# Mutational analysis of a nanobody designed against a SUKH-4 immunity protein

The starting design was a 118-residue nanobody (VHH) that lay across helices and strands of a SUKH-4 immunity protein from Micromonosporaceae. All structures and binding effects described here were computational predictions, not measurements.

Target sequence: MWTLHRRDDGQTIADLVVTGGNFPWLDARVQPRDGLAEFRPLFAEQLRLLDGGSDAESWDRAYGAVRNAVTLRYPEGDEAPEFILHISGDAAWWRWNDEPTDQEDD

Starting sequence: EVQLVESGGGLVQPGGSLRLSCTASGMDLDSLRMGWYRQAPGNQRELAATISSFDRINYADSVKGRFTISRDKNTVYLQMNSLKPEDTAVYYCHLLTYDWRVGSYDYWGQGTQVTVSS

Folding the sequences together gives this model.
């Protein structure tokens, strides 16, 4: 089961019960926990900008606000390095990248 | 490189139909949203119809019930039925993409004219 966490303290704020997907996206039913409500405005704004025809710059700022507020974890508990996550009501859908984007060659 | 190729515009009588298509070509694209915006003379460009991740669809109120957006891979279609003179505009294909390294980009087609006149 994938989980959503508040970034500043690692608190689990939602369980994401996968219901399907269309590669590269997964979709899930959201099981909210304490703390999710605090972030619903960020997810709503991200989705409003996506649906409402905002430009890429406005989208990137809303996307960044979500990324700075929460982390997404794999079923095995590790944190996904990169993700785009939408939450609306009891539904979630996301895609992710297992590779950190700011890594340099060692 | 990314290219948007639009087609399907033209002149049609009121009550008629047109089908616009737009194909995104180039590298593999992770699109967040594809769609159609329109701009009539003297007006700002406005959303007509969009389709985003997980096939979320949004229509301007002025076209609901008459226009239908759909997508097949990198091609987006707009079926426009019951056309009215007020639908006369240049219709622009739009693509919002995302790249993990560099962020998001807007791509715009060059536009296709739709004219509804008797």
């Amino acid at each position: 089961m994938w989980t959503l966490h508040r970034r500043d303290d690692g608190q689990t704020i939602a369980d994401l019960v996968v219901t399907g997907g269309n590669f590269p996206w997964l979709d899930a039913r959201v099981q909210p926990r304490d703390g999710l409500a605090e972030f619903r405005p960020l997810f709503a704004e991200q989705l409003r900008l996506l649906d409402g025809g905002s430009d890429a710059e406005s989208w990137d700022r809303a996307y960044g606000a979500v990324r700075n507020a929460v982390t997404l974890r794999y079923p095995e508990g590790d944190e996904a390095p990169e993700f785009i996550l939408h939450i609306s009501g009891d539904a979630a859908w996301w895609r992710w990248n297992d590779e950190p984007t700011d890594q340099e060659d060692d | 490189e990314v290219q948007l190729v639009e087609s399907g515009g033209g002149l049609v009588q009121p009550g008629g139909s047109l089908r616009l298509s737009c194909t995104a070509s180039g590298m593999d694209l992770d699109s967040l949203r594809m769609g159609w915006y329109r701009q009539a003379p003297g007006n700002q460009r406005e959303l007509a119809a969009t389709i985003s991740s997980f096939d979320r669809i949004n229509y301007a109120d002025s076209v609901k019930g008459r226009f239908t957006i759909s997508r097949d891979k990198n091609t987006v279609y707009l079926q426009m039925n019951s056309l009215k003179p007020e639908d006369t505009a240049v219709y622009y294909c739009h693509l919002l993409t995302y790249d993990w390294r560099v962020g998001s980009y807007d791509y715009w087609g060059q536009g296709t004219q739709v004219t509804v006149s008797s």

Numbering is sequential along each chain, and residues belong to the binder unless labelled as the target's. In CDR1, D30 formed a salt bridge with target R95, and R33 hydrogen-bonded to the backbone of target L49, L50 and S54. In CDR2, F54 lay against target W25 and W93, while R56 paired with target D51. In CDR3, W100 covered target strand residues 82–84 and 95–97.

Each step mutated the parent sequence, the best design at that point. Mutations came in groups, so their individual contributions could only be inferred.

## Step 1: S31->E, R101->S, S104->A

S31 had no stable contact, R101 grazed target T101, and S104 hydrogen-bonded to target W59 and D60. The mutations seemed to help predicted binding and were carried forward. In a shifted pose, E31 hydrogen-bonded to target Y63 and H86, probably aided by its longer reach. A104 packed against target A56 and W59 and kept a backbone bond to target D60, suggesting that the hydroxyl was dispensable.

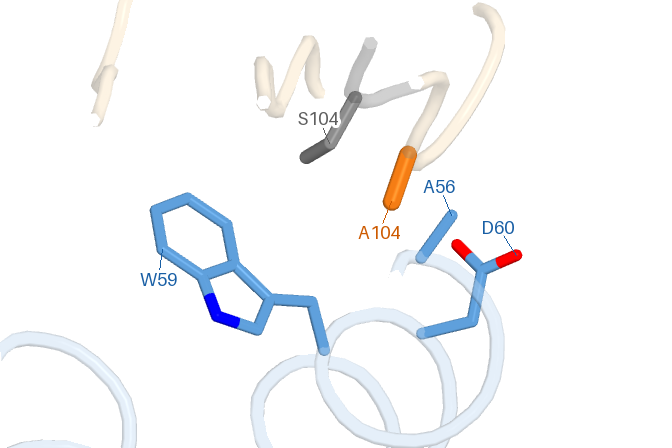
S104->A with target A56, W59 and D60, showing the old side chain gray, the new orange and the target's residues blue. Only one of the repeated predictions is pictured each time, with dashes for its possible hydrogen bonds; only those that persist from model to model count as bonds in the text.

## Step 2: S52->M, R56->L, G103->P, Y105->F

S52 hydrogen-bonded to the target L50 backbone and R56 paired with target D51; G103 and Y105 were peripheral. When modeled, this set appeared to impair binding severely. No reliable pose emerged. Leucine could not preserve the salt bridge, and proline may have distorted CDR3.

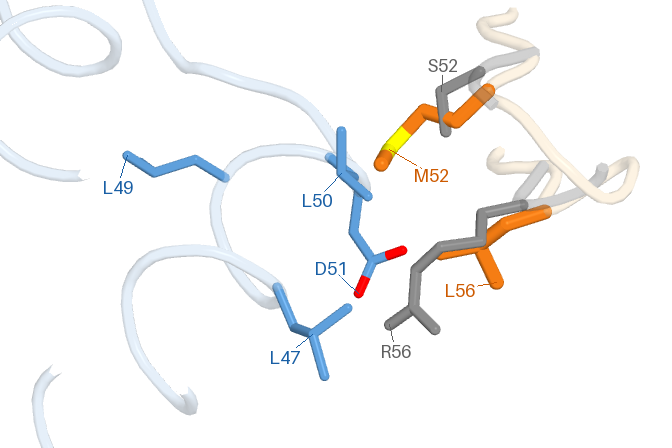
R56->L and S52->M overlaid on the parent pose, with target L50 and D51.

## Step 3: D28->T, E31->V, L32->Y, Y105->T

E31 bonded to target Y63 and H86, whereas the other residues made little or no contact. Predicted binding improved, and this variant became the parent sequence. V31 packed against target W25, W59 and I84, while Y32 remained marginal. D30 gained a bond to target W25, and W100 regained target I84 and R95. Nonpolar packing may have offset the lost hydrogen bonds.

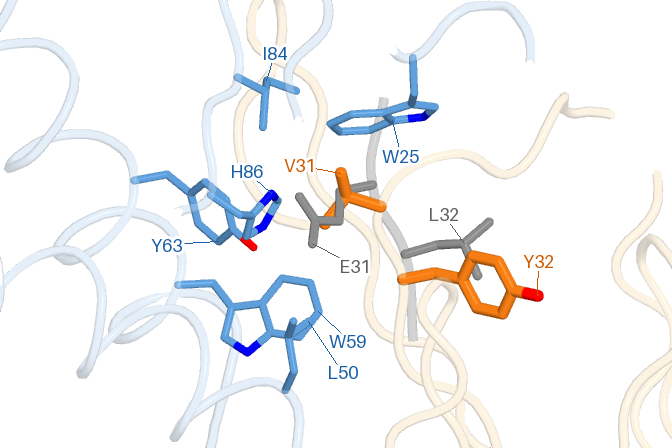
E31->V and L32->Y with target W25, W59, Y63 and I84.

## Step 4: R56->I, W100->R, D106->N

R56 paired with target D51, W100 covered the strands, and D106 brushed target A56. Against the parent sequence, computed binding was judged far worse. The binder could not be placed confidently. Likely liabilities were the missing salt bridge and a positive charge introduced near target R95.

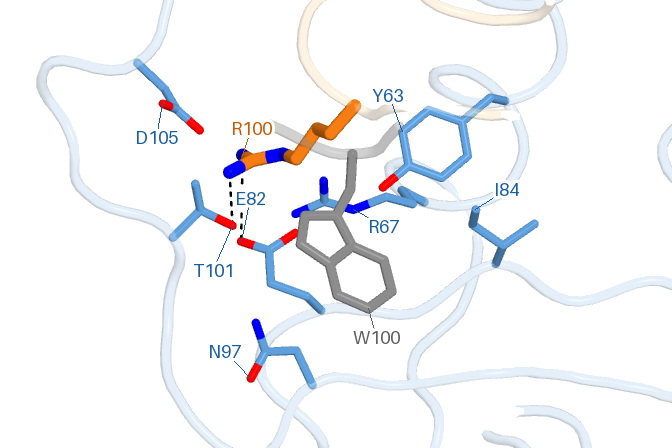
W100->R with target Y63, R67, E82 and I84.

## Step 5: D30->E, S52->A, G103->D

D30 engaged target W25 and R95, S52 touched target L50, and G103 grazed target D60. The changes seemed to hurt predicted binding greatly. E30 kept the salt bridge, but both it and V31 lost target W25. D103 pressed against target D60, where like charges probably repelled.

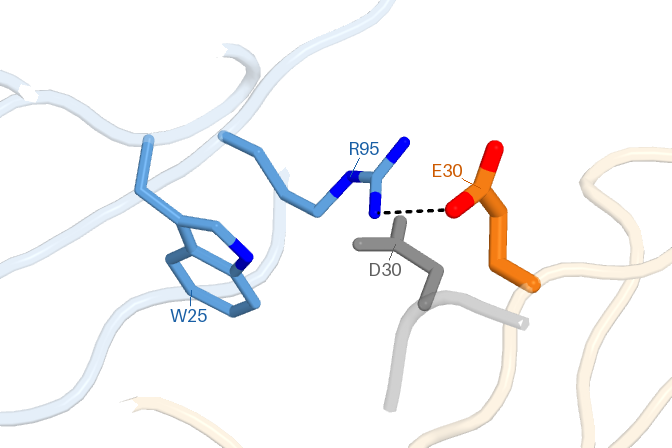
D30->E with target W25 and R95.

## Step 6: D30->T, N58->Q, T97->P

D30 paired with target R95, N58 bonded to the target D51 backbone, and T97 skimmed target W59. The modeled combination appeared to weaken binding sharply. Its pose was uncertain. Threonine removed the charge facing target R95, and proline may have strained the base of CDR3.

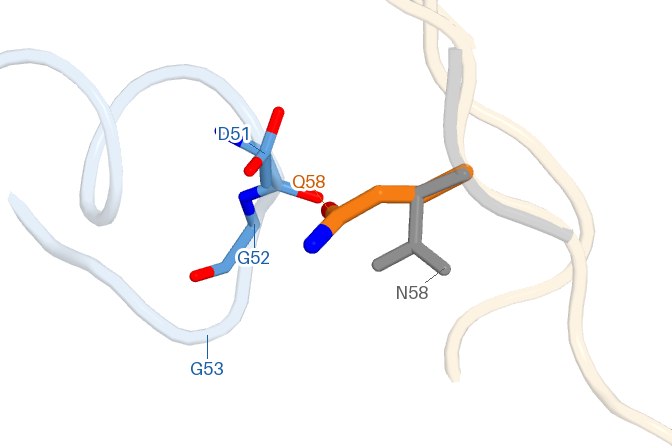
N58->Q overlaid on the parent pose, with target D51, G52 and G53.

## Step 7: N58->H, W100->N, A104->K

N58 contacted target D51, W100 lay on the strands, and A104 sat against target A56. Predicted binding deteriorated greatly, leaving no dependable pose. Asparagine offered little of tryptophan's nonpolar surface, and lysine may have been too large for the alanine site.

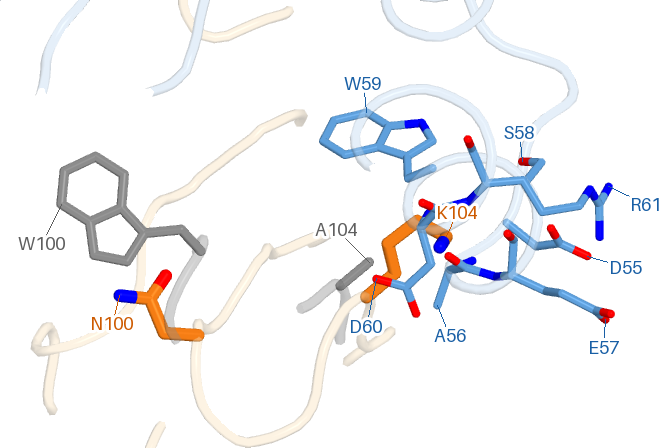
W100->N and A104->K overlaid on the parent pose, with target A56, W59 and D60.

## Step 8: V31->Y, N58->V, Y98->G

V31 and Y98 both contacted target W59 and I84, and N58 bonded to target D51. Computed binding was judged far poorer than for the parent sequence. No pose was well defined. Glycine presumably left a packing gap, and V58 lacked a hydrogen-bonding side chain.

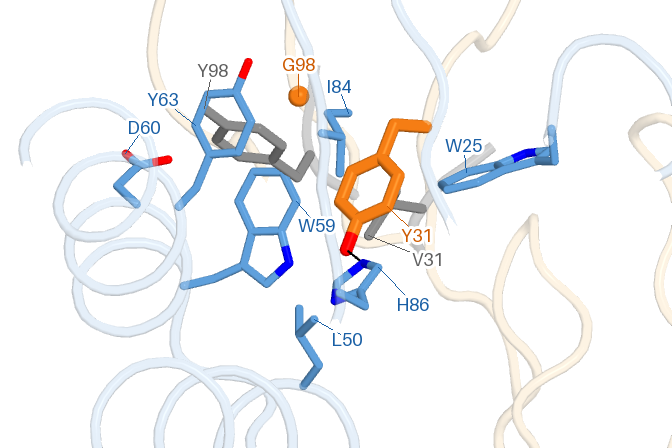
V31->Y and Y98->G with target W25, W59, Y63 and I84.

## Step 9: R33->N, S52->M, Y98->W, G103->T

R33 bonded to target L49 and S54, S52 touched target L50, Y98 met target W59, Y63 and I84, and G103 bordered target D60. The set seemed very harmful to predicted binding. The pose moved, with W98 against target I84 and R95 and T103 bonded to target D60. N33 was apparently too short to replace arginine's bonds.

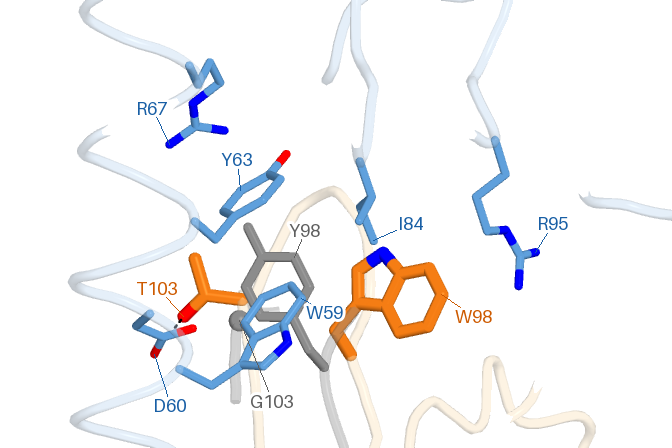
Y98->W and G103->T with target W59, D60, I84 and R95.

## Step 10: T50->E, L96->E, Y98->L

T50 grazed target D51, L96 rested on target D55, A56 and W59, and Y98 also met target W59. As modeled, the mutations appeared to impair binding heavily. Placement was unreliable, but both new carboxylates would plausibly have faced acidic target residues.

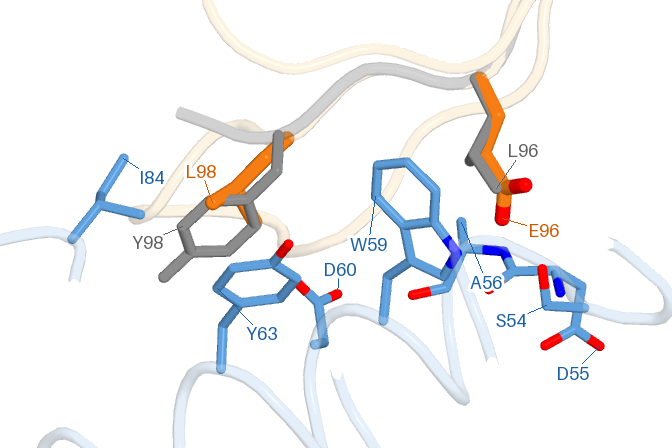
Y98->L and L96->E overlaid on the parent pose, with target D55, W59 and Y63.

## Step 11: Y98->V, W100->V, A104->L

Y98 and W100 shared target I84, and A104 contacted target A56 and D60. Expected binding deteriorated sharply. V100 retained the strand contacts, but V98 lost target W59 and Y63, and L104 lost the backbone bond to target D60. A poorer fit along the helix may have been responsible.

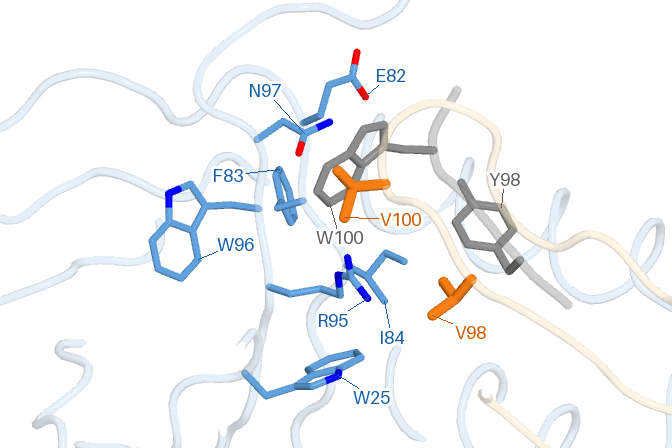
W100->V and Y98->V with target E82, I84, R95 and W96.

## Step 12: D30->Y, F54->T, L96->I, T97->I

D30 paired with target R95, and F54 contacted target W25, L50, H86 and W93. L96 leaned on target W59, which T97 only grazed. The variant's predicted binding was judged far worse. Y30 packed without a salt bridge, T54 scarcely reached target W93, and neither isoleucine held a contact, suggesting losses across all three loops.

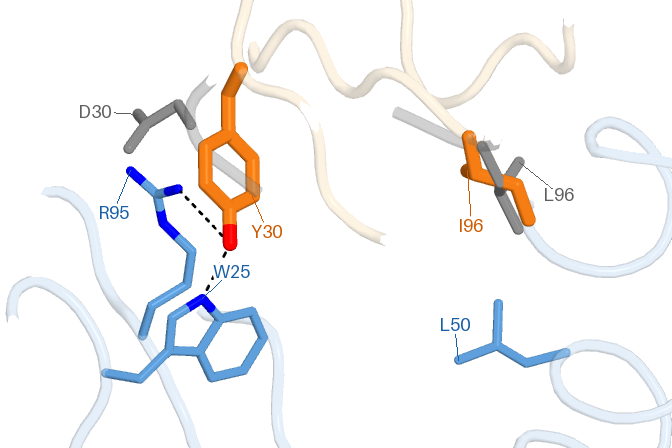
D30->Y and L96->I with target W25, L50 and R95, the parent overlaid on the new pose.

## Step 13: D30->G, V31->I, R33->F

D30 engaged target R95, V31 touched target W25, W59 and I84, and R33 bonded to target L49 and S54. These mutations seemed to damage predicted binding badly. No trustworthy pose remained, plausibly because CDR1 lost both its salt bridge and arginine's hydrogen-bond donors.

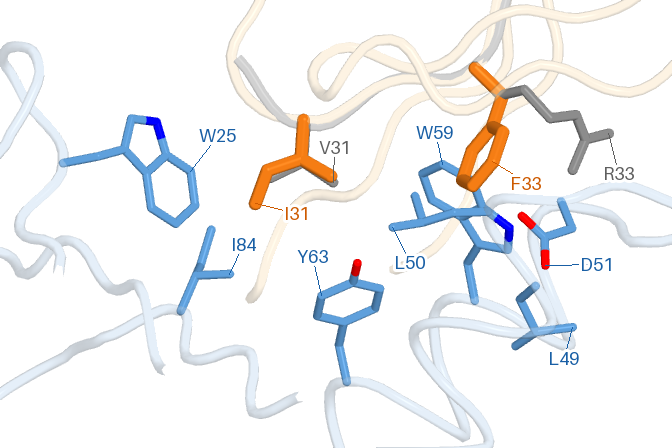
V31->I and R33->F overlaid on the parent pose, with target W25, L49 and W59.

## Step 14: V31->E, F54->Y, L96->K

V31 and F54 shared target W25, while L96 covered target D55, A56 and W59. In the model, the changes appeared to reduce binding greatly. E31 bonded to target Y63 and H86, Y54 kept its packing partners, and K96 bonded to the target S54 backbone. These contacts did not explain the large decline, although burying lysine may have been costly.

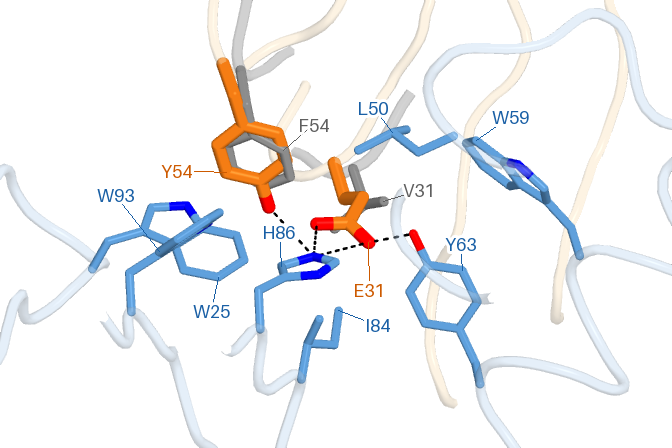
V31->E and F54->Y with target W25, Y63, H86 and W93.

## Step 15: S52->Y, N58->G, T97->A

S52 touched target L50, N58 bonded to the target D51 backbone, and T97 brushed target W59. Predicted binding deteriorated. Y52 bonded to target D51, but G58 lost contact and the pose shifted, separating D30 and V31 from target W25. The bulkier tyrosine may have displaced the binder.

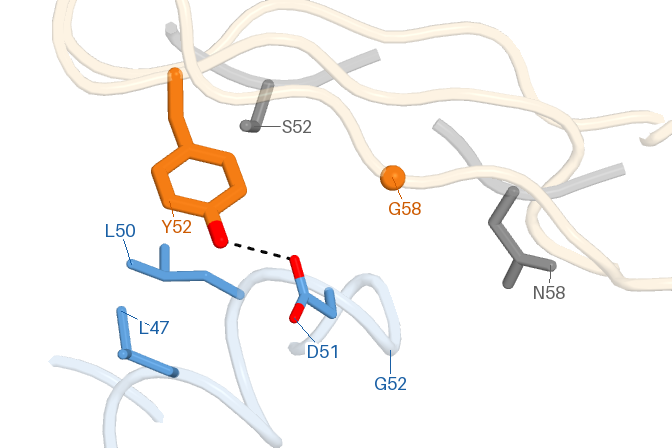
S52->Y and N58->G with target L50, D51 and G52.

## Step 16: R33->K, F54->P, L96->M

R33 bonded to target L49 and S54, F54 met target W25, L50, H86 and W93, and L96 covered target D55, A56 and W59. Computed binding was judged worse. K33 bonded only to the target L50 backbone, P54 kept only the tryptophans, and M96 lost target D55. Each was apparently a partial substitute.

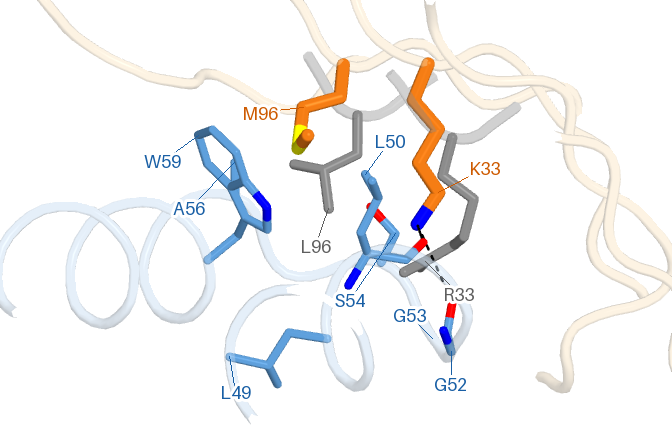
R33->K and L96->M with target L49, L50, S54 and W59.

## Step 17: L29->A, V31->E, W100->F

L29 had no persistent contact, V31 touched target W25, W59 and I84, and W100 covered the strands. The mutations seemed to help predicted binding and were kept. F100 preserved the strand contacts, E31 bonded to target Y63 and H86, and A29 grazed target R95. D30 and R33 gained backbone-mediated bonds, suggesting a better-seated CDR1. V31->E had also appeared in step 14, so the accompanying mutations evidently mattered.

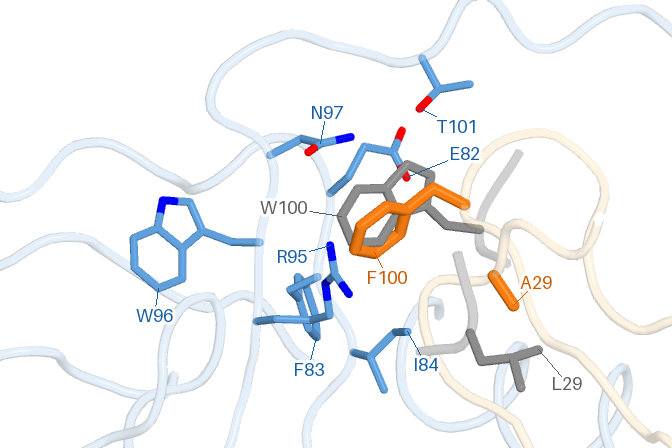
W100->F and L29->A with target E82, I84, R95 and W96.

## Step 18: R33->E, L96->T, F100->P, G103->S

R33 bonded to target L49, L50, G52 and S54, L96 met target A56 and W59, F100 covered the strands, and G103 bordered target D60. When modeled, this set appeared to impair binding severely, and the pose was unresolved. Glutamate could not donate arginine's hydrogen bonds, and proline probably disrupted packing on the strands.

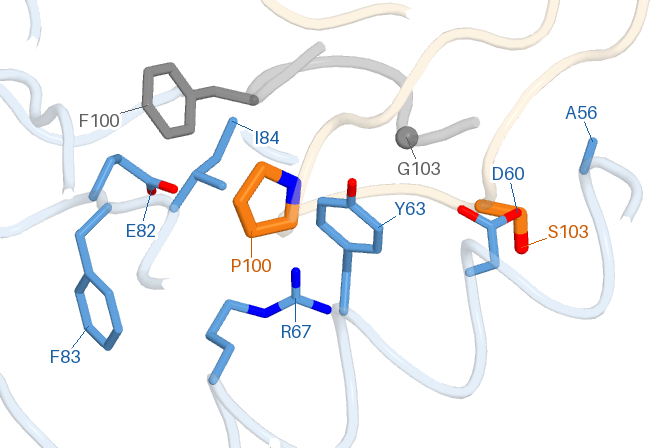
F100->P and G103->S overlaid on the parent pose, with target D60, Y63 and I84.

## The final design and what the predictions favored

The step 17 variant was the best overall, with far better predicted binding than the start. Steps 1, 3 and 17 left it with D28->T, L29->A, S31->E, L32->Y, W100->F, R101->S, S104->A and Y105->T.

Final sequence: EVQLVESGGGLVQPGGSLRLSCTASGMTADEYRMGWYRQAPGNQRELAATISSFDRINYADSVKGRFTISRDKNTVYLQMNSLKPEDTAVYYCHLLTYDFSVGATDYWGQGTQVTVSS

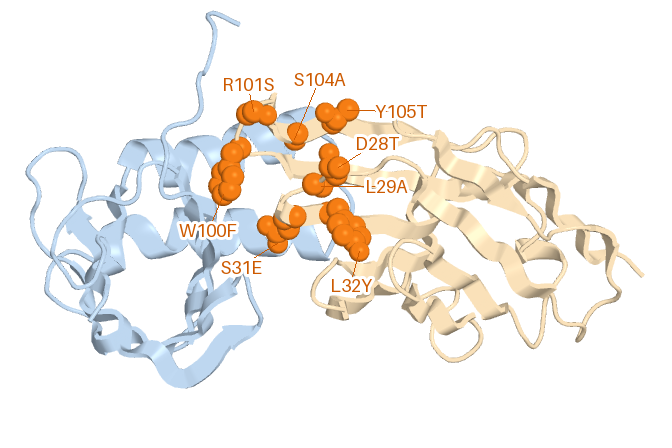
The final complex, with the target pale blue, the binder pale orange and side chains that differ from the start as orange spheres.

The predictions favored a nonpolar, largely aromatic core: phenylalanine or tryptophan at binder position 100 on the strands, Y98 against target W59, Y63 and I84, F54 against target W25 and W93, and L96 against target A56 and W59.

Around that core they favored D30 opposite target R95, R56 opposite target D51, and R33 and N58 bonding to the target backbone. Binder position 31 accepted valine for packing or, in the best design, glutamate for bonds to target Y63 and H86. Small residues at binder positions 52, 103 and 104 appeared preferable.

With the caveat that no mutation was tested alone, the predictions argued against new acidic side chains near target D51, D55 or D60, a charge at binder position 96, proline in CDR3, and removal of R33 or the core aromatic rings.